The target is a DUF2283 domain-containing protein from Actinomycetes.

Target sequence: MRVTFDAEDNVGYIHFVEEPMPDRSARRIVAEDERGSAVVLDFDGEGRLIGVELLSARRQLHPDLLGTADRVG

Starting minibinder: LFVLELTSAEIDKLAAALESRGGKKSGLAEKILAIFRDKLKTLGGKVDREKFAAILIRIVRAEKRRKRKKAASRAAQ

Backbone model:
């Protein structure tokens, strides 16, 4: 499991699996939060959860988890 | 607050909207609202359409940025 954090855009992503192909995501569930941002669940074609995207990472991720993230921006 | 399931057909339409023209946000926002018109009616009148479209645009752009960084990482020597 790998967490990435784009600090410039404040976007986090939790990778539950290695992503060998760019088109692995087949379905997404978007959940708006109370602050006008969202969390996105990514599923593959077999309905398996492959990742979670955080559109306001500093607020949406626990600081301990965010502190372990690979910085990508 | 809304929760929205994106089907594979809707994901394809979002990807196509991202690839079309690459123009300004206003054209992309309108395409996104058209894709989800029926779902917006089901979610009711309390969904802010501007915020709905803005969230979906952010999702599309975040994915594009991840793909660009992945491609750059593969091209690095």

All structures here come from modelling, and every effect on binding is predicted from them rather than measured.

## Trial 1

The first edit is L6→I, in the binder's strand. The leucine pairs its backbone with target R28 and rests against R28 and V30.

Predicted binding is essentially unchanged, so the starting design remains the parent sequence. Isoleucine gives up the packing on R28 but keeps the backbone pairing and the V30 contact, which seems to suffice.

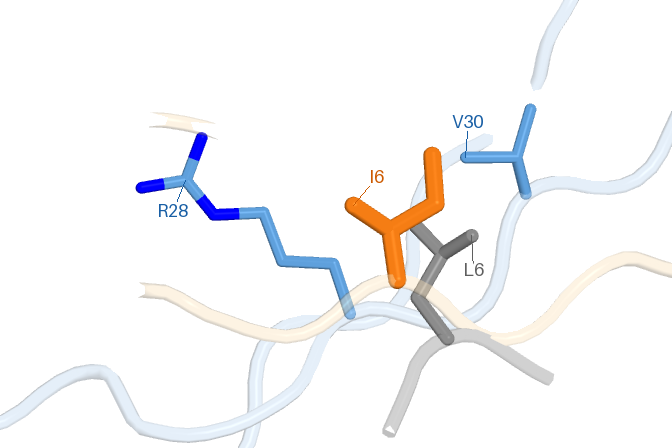
L6→I beside target R28 and V30, with the old side chain gray, the new one orange and target residues blue. These views use one predicted model apiece and draw its polar contacts as dashes; the text counts only contacts that most of the models share.

## Trial 2

V3→Y comes with R66→W. Binder V3 lies against target A31. R66, in the third helix, touches target Y13 and forms a salt bridge with E53, though it sits near the like-charged R28.

The pair is a poorer predicted binder and is dropped. Tyrosine still touches A31, while tryptophan lies against target H15, P20 and P22. The lost salt bridge is a plausible cost, but either edit could be responsible.

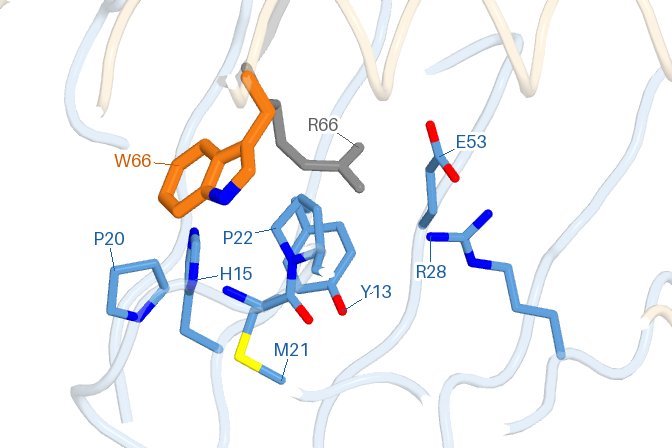
R66→W with target Y13, H15, P20, P22 and E53.

## Trial 3

The edits are E5→D and R65→N. Binder E5 forms a salt bridge with target R27, and R65 does so with the target's acidic D6, E8 and D9.

The design ranks level with the parent sequence, which stays. Aspartate still reaches R27, and asparagine hydrogen-bonds to D9. Binder K69 picks up a salt bridge to target E8, perhaps offsetting the charge removed.

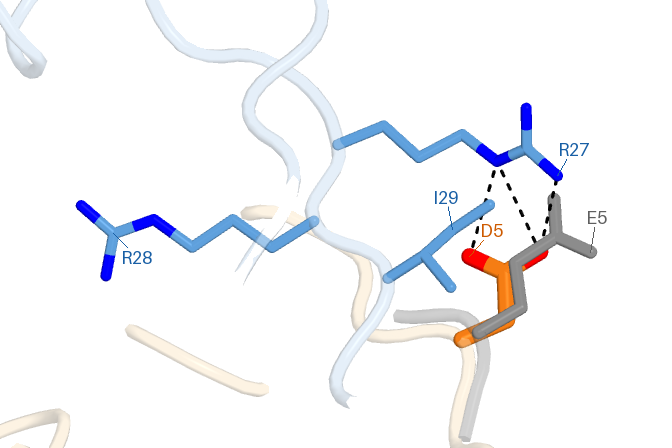
E5→D with target R27, R28 and I29.

## Trial 4

Next are I55→H and R58→S, both in the third helix. Binder I55 leans on target E32, while R58 hydrogen-bonds to target S37 and the backbone of target L55, and also lies against that leucine.

This is a predicted loss, and neither edit is kept. Histidine hydrogen-bonds to target E32 and G36 and touches A38, but serine only grazes L55. The new bonds may not repay the loss of a hydrophobic side chain and of arginine's reach.

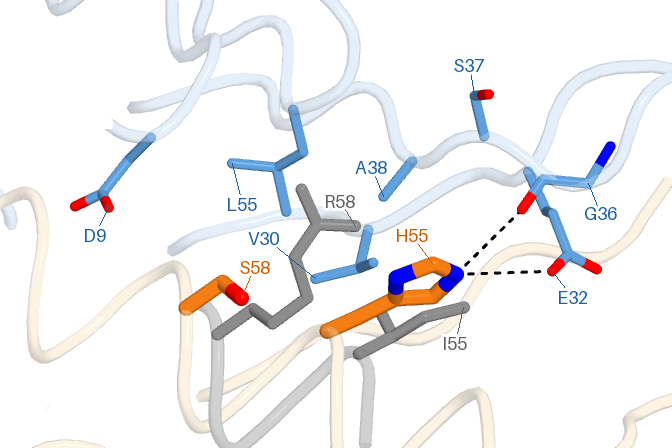
I55→H and R58→S with target E32, G36, S37, A38 and L55.

## Trial 5

L1→F is paired with K67→E. The binder's first residue lies across target E32, D33 and E34, and K67 has no lasting contact.

No real change is predicted, and the parent sequence stands. Phenylalanine touches only E32, and glutamate brushes target P22. Both positions look peripheral enough to absorb these edits.

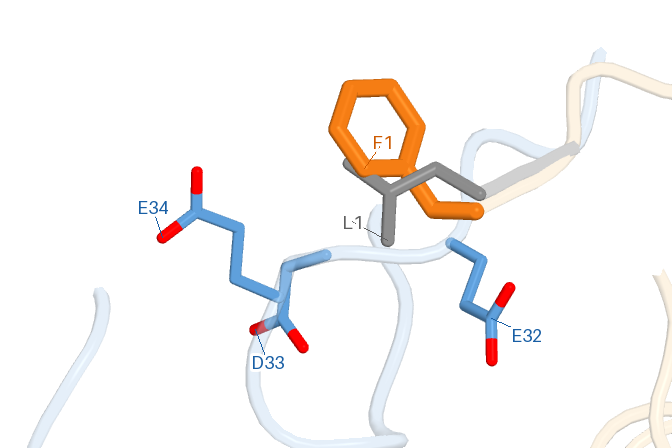
L1→F with target E32, D33 and E34.

## Trial 6

K69→R and K70→A alter neighbors in the third helix. K69 forms a salt bridge with target D6, touches V72 and hydrogen-bonds to its backbone. K70 only skims target P20 and M21.

The result is expected to be a stronger binder and becomes the parent sequence. Arginine keeps the D6 bridge and V72 packing, alanine makes no steady contact, and binder R61 gains a bridge to target D9. Arginine's broad charged tip may suit D6, or shedding a little-used lysine may help; the trial cannot separate them.

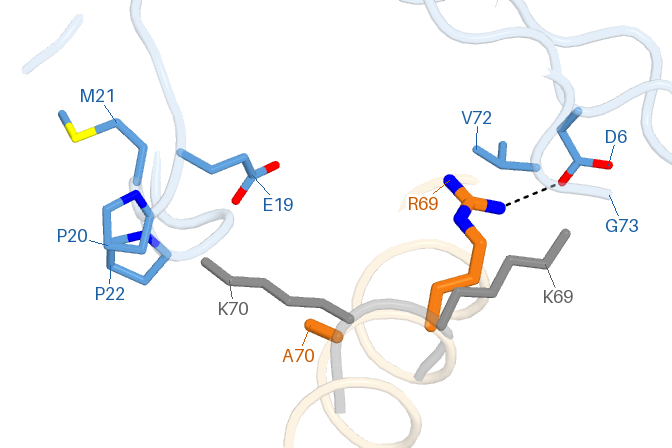
K69→R and K70→A with target D6, P20, M21 and V72.

## Trial 7

K67→Y replaces a binder lysine that has no steady partner on the target.

The ranking holds steady, and the edit is not taken up. Tyrosine just reaches target S25 and R28. As with glutamate earlier, the side chain probably sits too far out to matter.

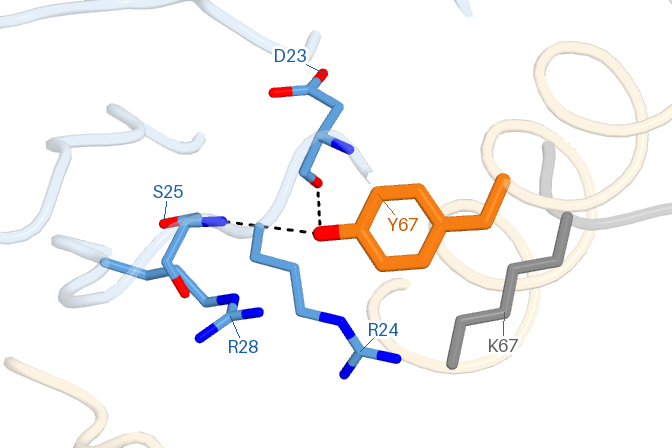
K67→Y with target S25 and R28.

## Trial 8

V3→E and L4→E put acids into the binder's strand. V3 touches target A31, and L4 pairs its backbone with target V30.

The design ranks lower and is set aside. The backbone pairing survives and E3 touches target I29 and A31, but binder I55 and I59 lose their packing on target E32 and L55, respectively. Charges are probably ill suited to this hydrophobic stretch of the target.

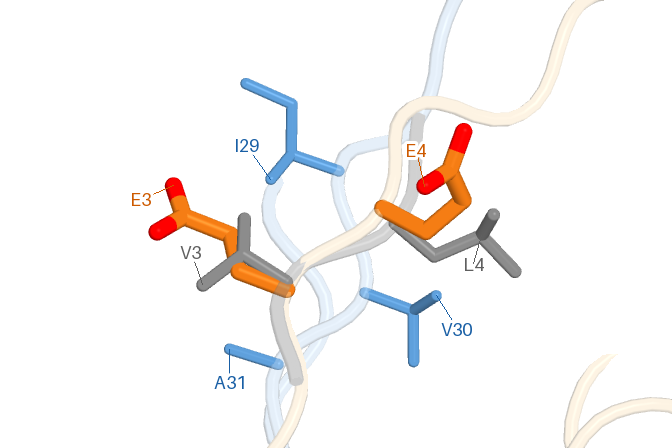
V3→E and L4→E with target I29, V30 and A31.

## Trial 9

L1→V and I55→V shorten two binder side chains. L1 covers target E32 to E34, and in this parent sequence I55 contacts target E32 and A38.

A weaker binder is expected, so both edits are discarded. V1 touches E34 and makes a backbone hydrogen bond to E32, while V55 has only glancing contacts with target V30, G36, A38 and L55. Valine may be too short to fill that space, though its effect is not isolated.

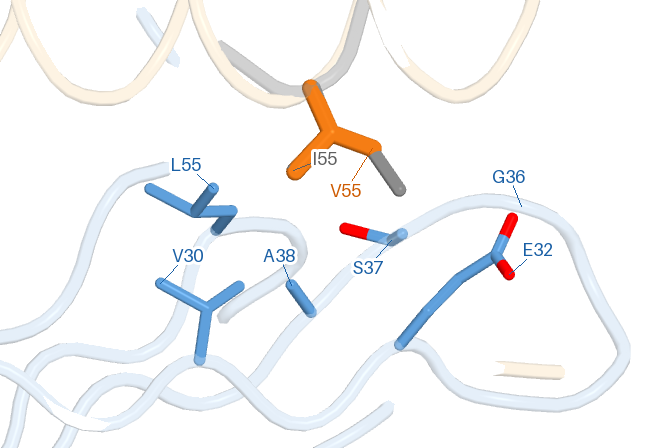
I55→V with target V30, E32, G36, A38 and L55.

## Trial 10

L4→V is tried with A75→R. Binder L4 is backbone-paired with target V30, and A75, near the C-terminus, has no regular contact.

This gives a predicted gain, and both edits enter the parent sequence. Valine keeps the pairing and now packs against V30, and binder K51 gains a salt bridge to target E32. R75 finds no partner. Valine's β-branched shape favors strands and is the likelier explanation, though a contribution from R75 cannot be excluded.

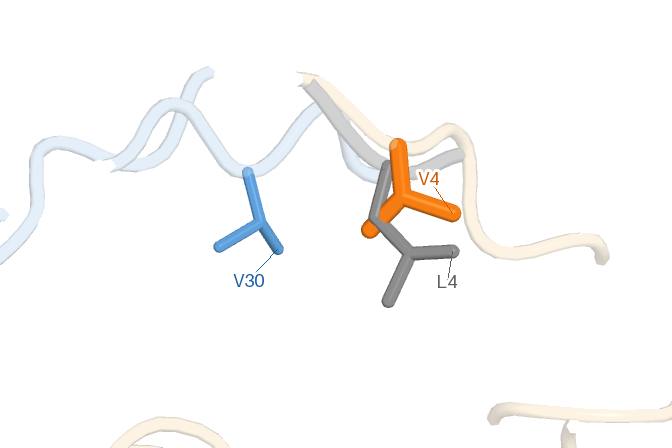
L4→V with target V30.

## Trial 11

The edits are F2→L and E63→Y. Binder F2 lies against target V30 and E32 and pairs its backbone with E32. E63 forms a salt bridge with target R28.

The variant ranks below the parent sequence and goes no further. Leucine holds on to E32 but misses V30, and tyrosine trades the salt bridge for contact with target P22. Either loss could explain the result.

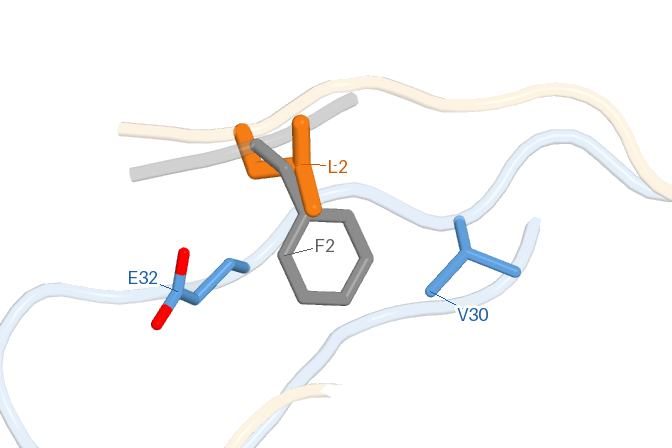
F2→L with target V30 and E32.

## Trial 12

V4→Q is made alone, where the binder's valine both pairs with and packs against target V30.

The predicted loss is large, and valine stays. Glutamine keeps the backbone pairing but not the packing, and binder V3 and I59 come away from target A31 and L55. Together with the glutamate variant, this suggests that position 4 needs a hydrophobic side chain to seat the strand and its neighboring helix.

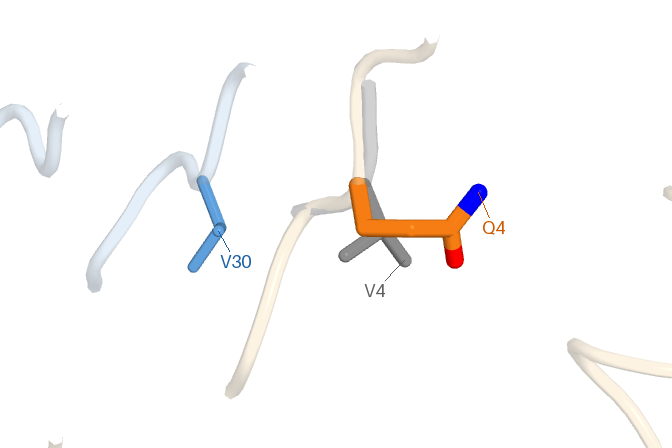
V4→Q with target V30.

## Trial 13

L1→H and F2→A change the binder's N-terminus. L1 spans target E32 to E34, and F2 contacts V30 and pairs with E32.

This is a far poorer predicted binder and is not kept. Histidine touches only E34, while alanine loses the backbone pairing and hardly meets the target. Binder V3, V4 and I59 also lose packing. Since position 1 accepted another replacement, removing the ring at position 2 is the likelier cause.

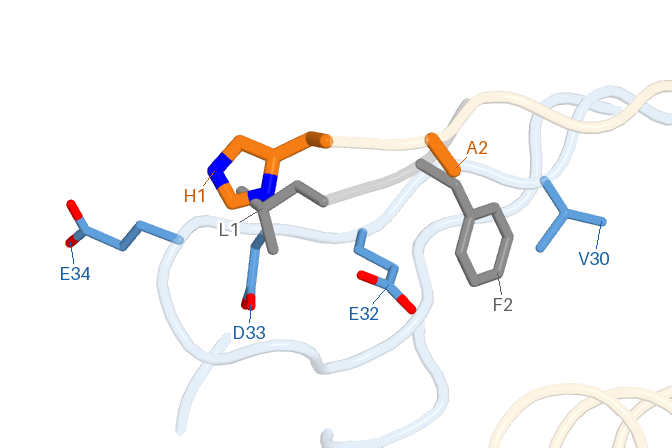
L1→H and F2→A with target V30, E32, D33 and E34.

## Trial 14

R58→K accompanies R74→F. Binder R58 now hydrogen-bonds to the backbones of target D9 and L55 and lies against L55. R74 has no stable contact.

The prediction barely moves, and the parent sequence is retained. Lysine reproduces arginine's contacts, and phenylalanine finds no partner. Either long, basic side chain apparently serves at position 58.

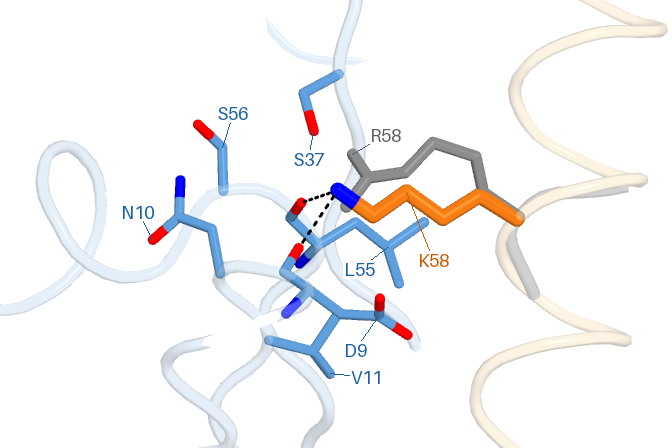
R58→K with target D9 and L55.

## Trial 15

L1→G is combined with I55→Q. Binder L1 rests on target E32 to E34, and I55 on E32 and A38.

The combination ranks lower and is dropped. Glycine scarcely touches the target. Glutamine hydrogen-bonds to the target's G36 backbone and touches A38 but leaves E32, and binder V4 loses its packing on target V30. A polar residue at 55 may unsettle the nearby strand, though glycine could share the blame.

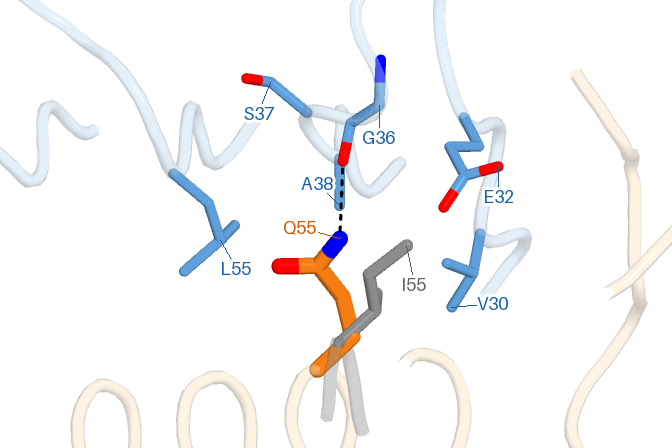
I55→Q with target V30, E32, G36 and A38.

## Trial 16

L1→G returns, this time with K51→R. Binder L1 contacts target E32 to E34, while K51 forms a salt bridge with E32 and touches target G36.

Predicted binding is about the same, so the parent sequence is unchanged. Glycine makes a backbone hydrogen bond to E34, and arginine preserves the bridge. The leucine side chain looks dispensable, which points to I55→Q as the previous trial's problem.

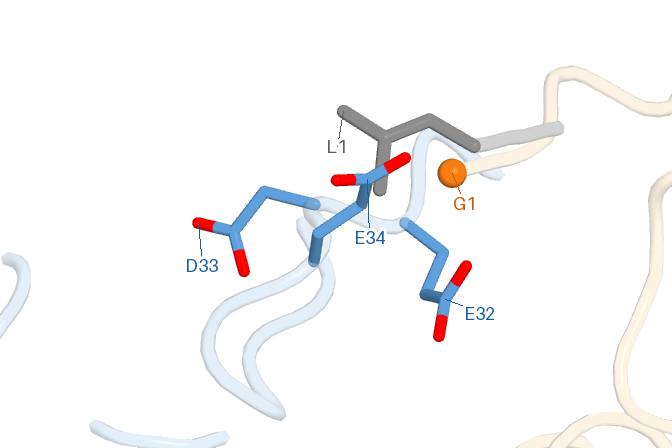
L1→G with target E32, D33 and E34.

## Trial 17

R65→K stands alone. The binder's arginine forms salt bridges with target D6, E8 and D9 and also packs against D9.

The design is a better predicted binder and takes over as the parent sequence. Lysine keeps the same bridges without the packing. A positive charge complements this acidic patch, but the contacts do not explain lysine's advantage.

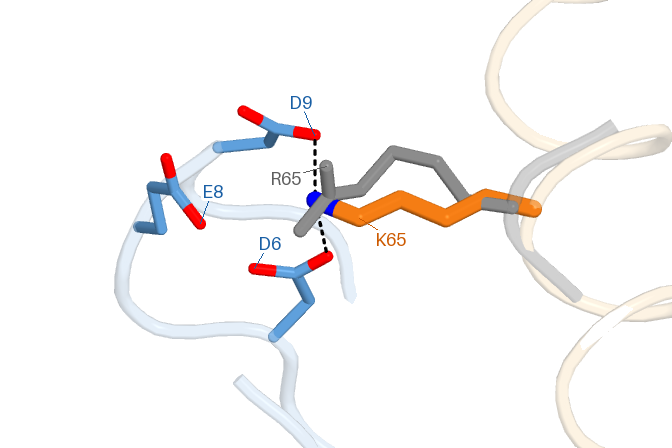
R65→K with target D6, E8 and D9.

## Trial 18

K41→V is paired with I55→Q. Binder K41, in the second helix, has no steady target contact, and I55 lies against target E32.

A much weaker binder is expected, and neither edit is kept. V41 stays off the interface, and glutamine again bonds to the target's G36 backbone. Binder L1 slips off target E32 and E34, and F2 off V30. Glutamine again appears to disturb the strand, although V41 might also affect the binder's own fold.

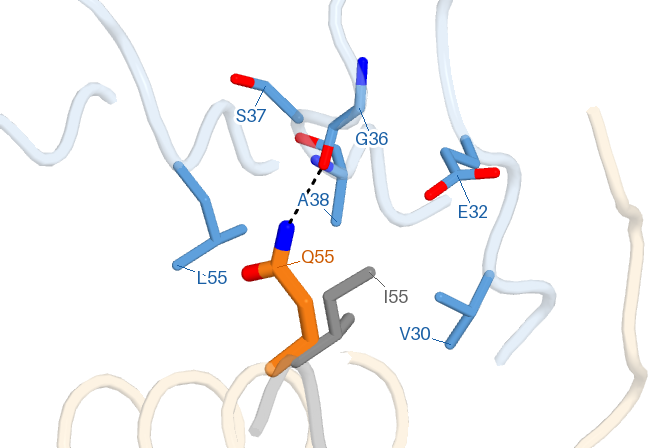
I55→Q with target V30, E32 and G36.

## What the target wants

The best design is the one from trial 17, carrying L4→V, R65→K, K69→R, K70→A and A75→R. It ranks far higher than the start, and its interface is modelled with confidence.

Final sequence: LFVVELTSAEIDKLAAALESRGGKKSGLAEKILAIFRDKLKTLGGKVDREKFAAILIRIVRAEKKRKRRAAASRRAQ

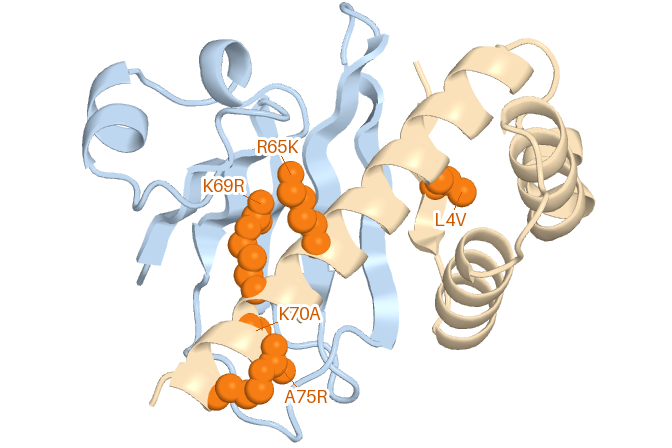
The final complex, with the target pale blue, the binder pale orange and the side chains changed from the start as orange spheres.

The predictions favor a binder strand that pairs with target R28, V30 and E32 and brings hydrophobic side chains against V30: phenylalanine at 2, valine at 4, and leucine or isoleucine at 6. The third helix adds I55 against target E32, and I59, never varied, against target V30, V40 and L55. Every design that replaced I55 ranked lower, though always with a second edit.

Around this core, the modelled interface relies on complementary charges. The binder offers an acid at 5 for target R27 and at 63 for R28, and basic residues at 51 for E32, at 66 for D42 and E53, and at 65 and 69 for the patch around D6. Lysine is favored at 65, and arginine at 69 did well alongside alanine at 70. Position 58 takes either arginine or lysine to reach the target's backbone.

Binder positions 1, 67 and 74 appear tolerant. The predictions argue most clearly against a polar residue at 4 and, from paired edits, against smaller residues at 2, smaller or polar ones at 55, and aromatics in place of the salt bridges at 63 and 66.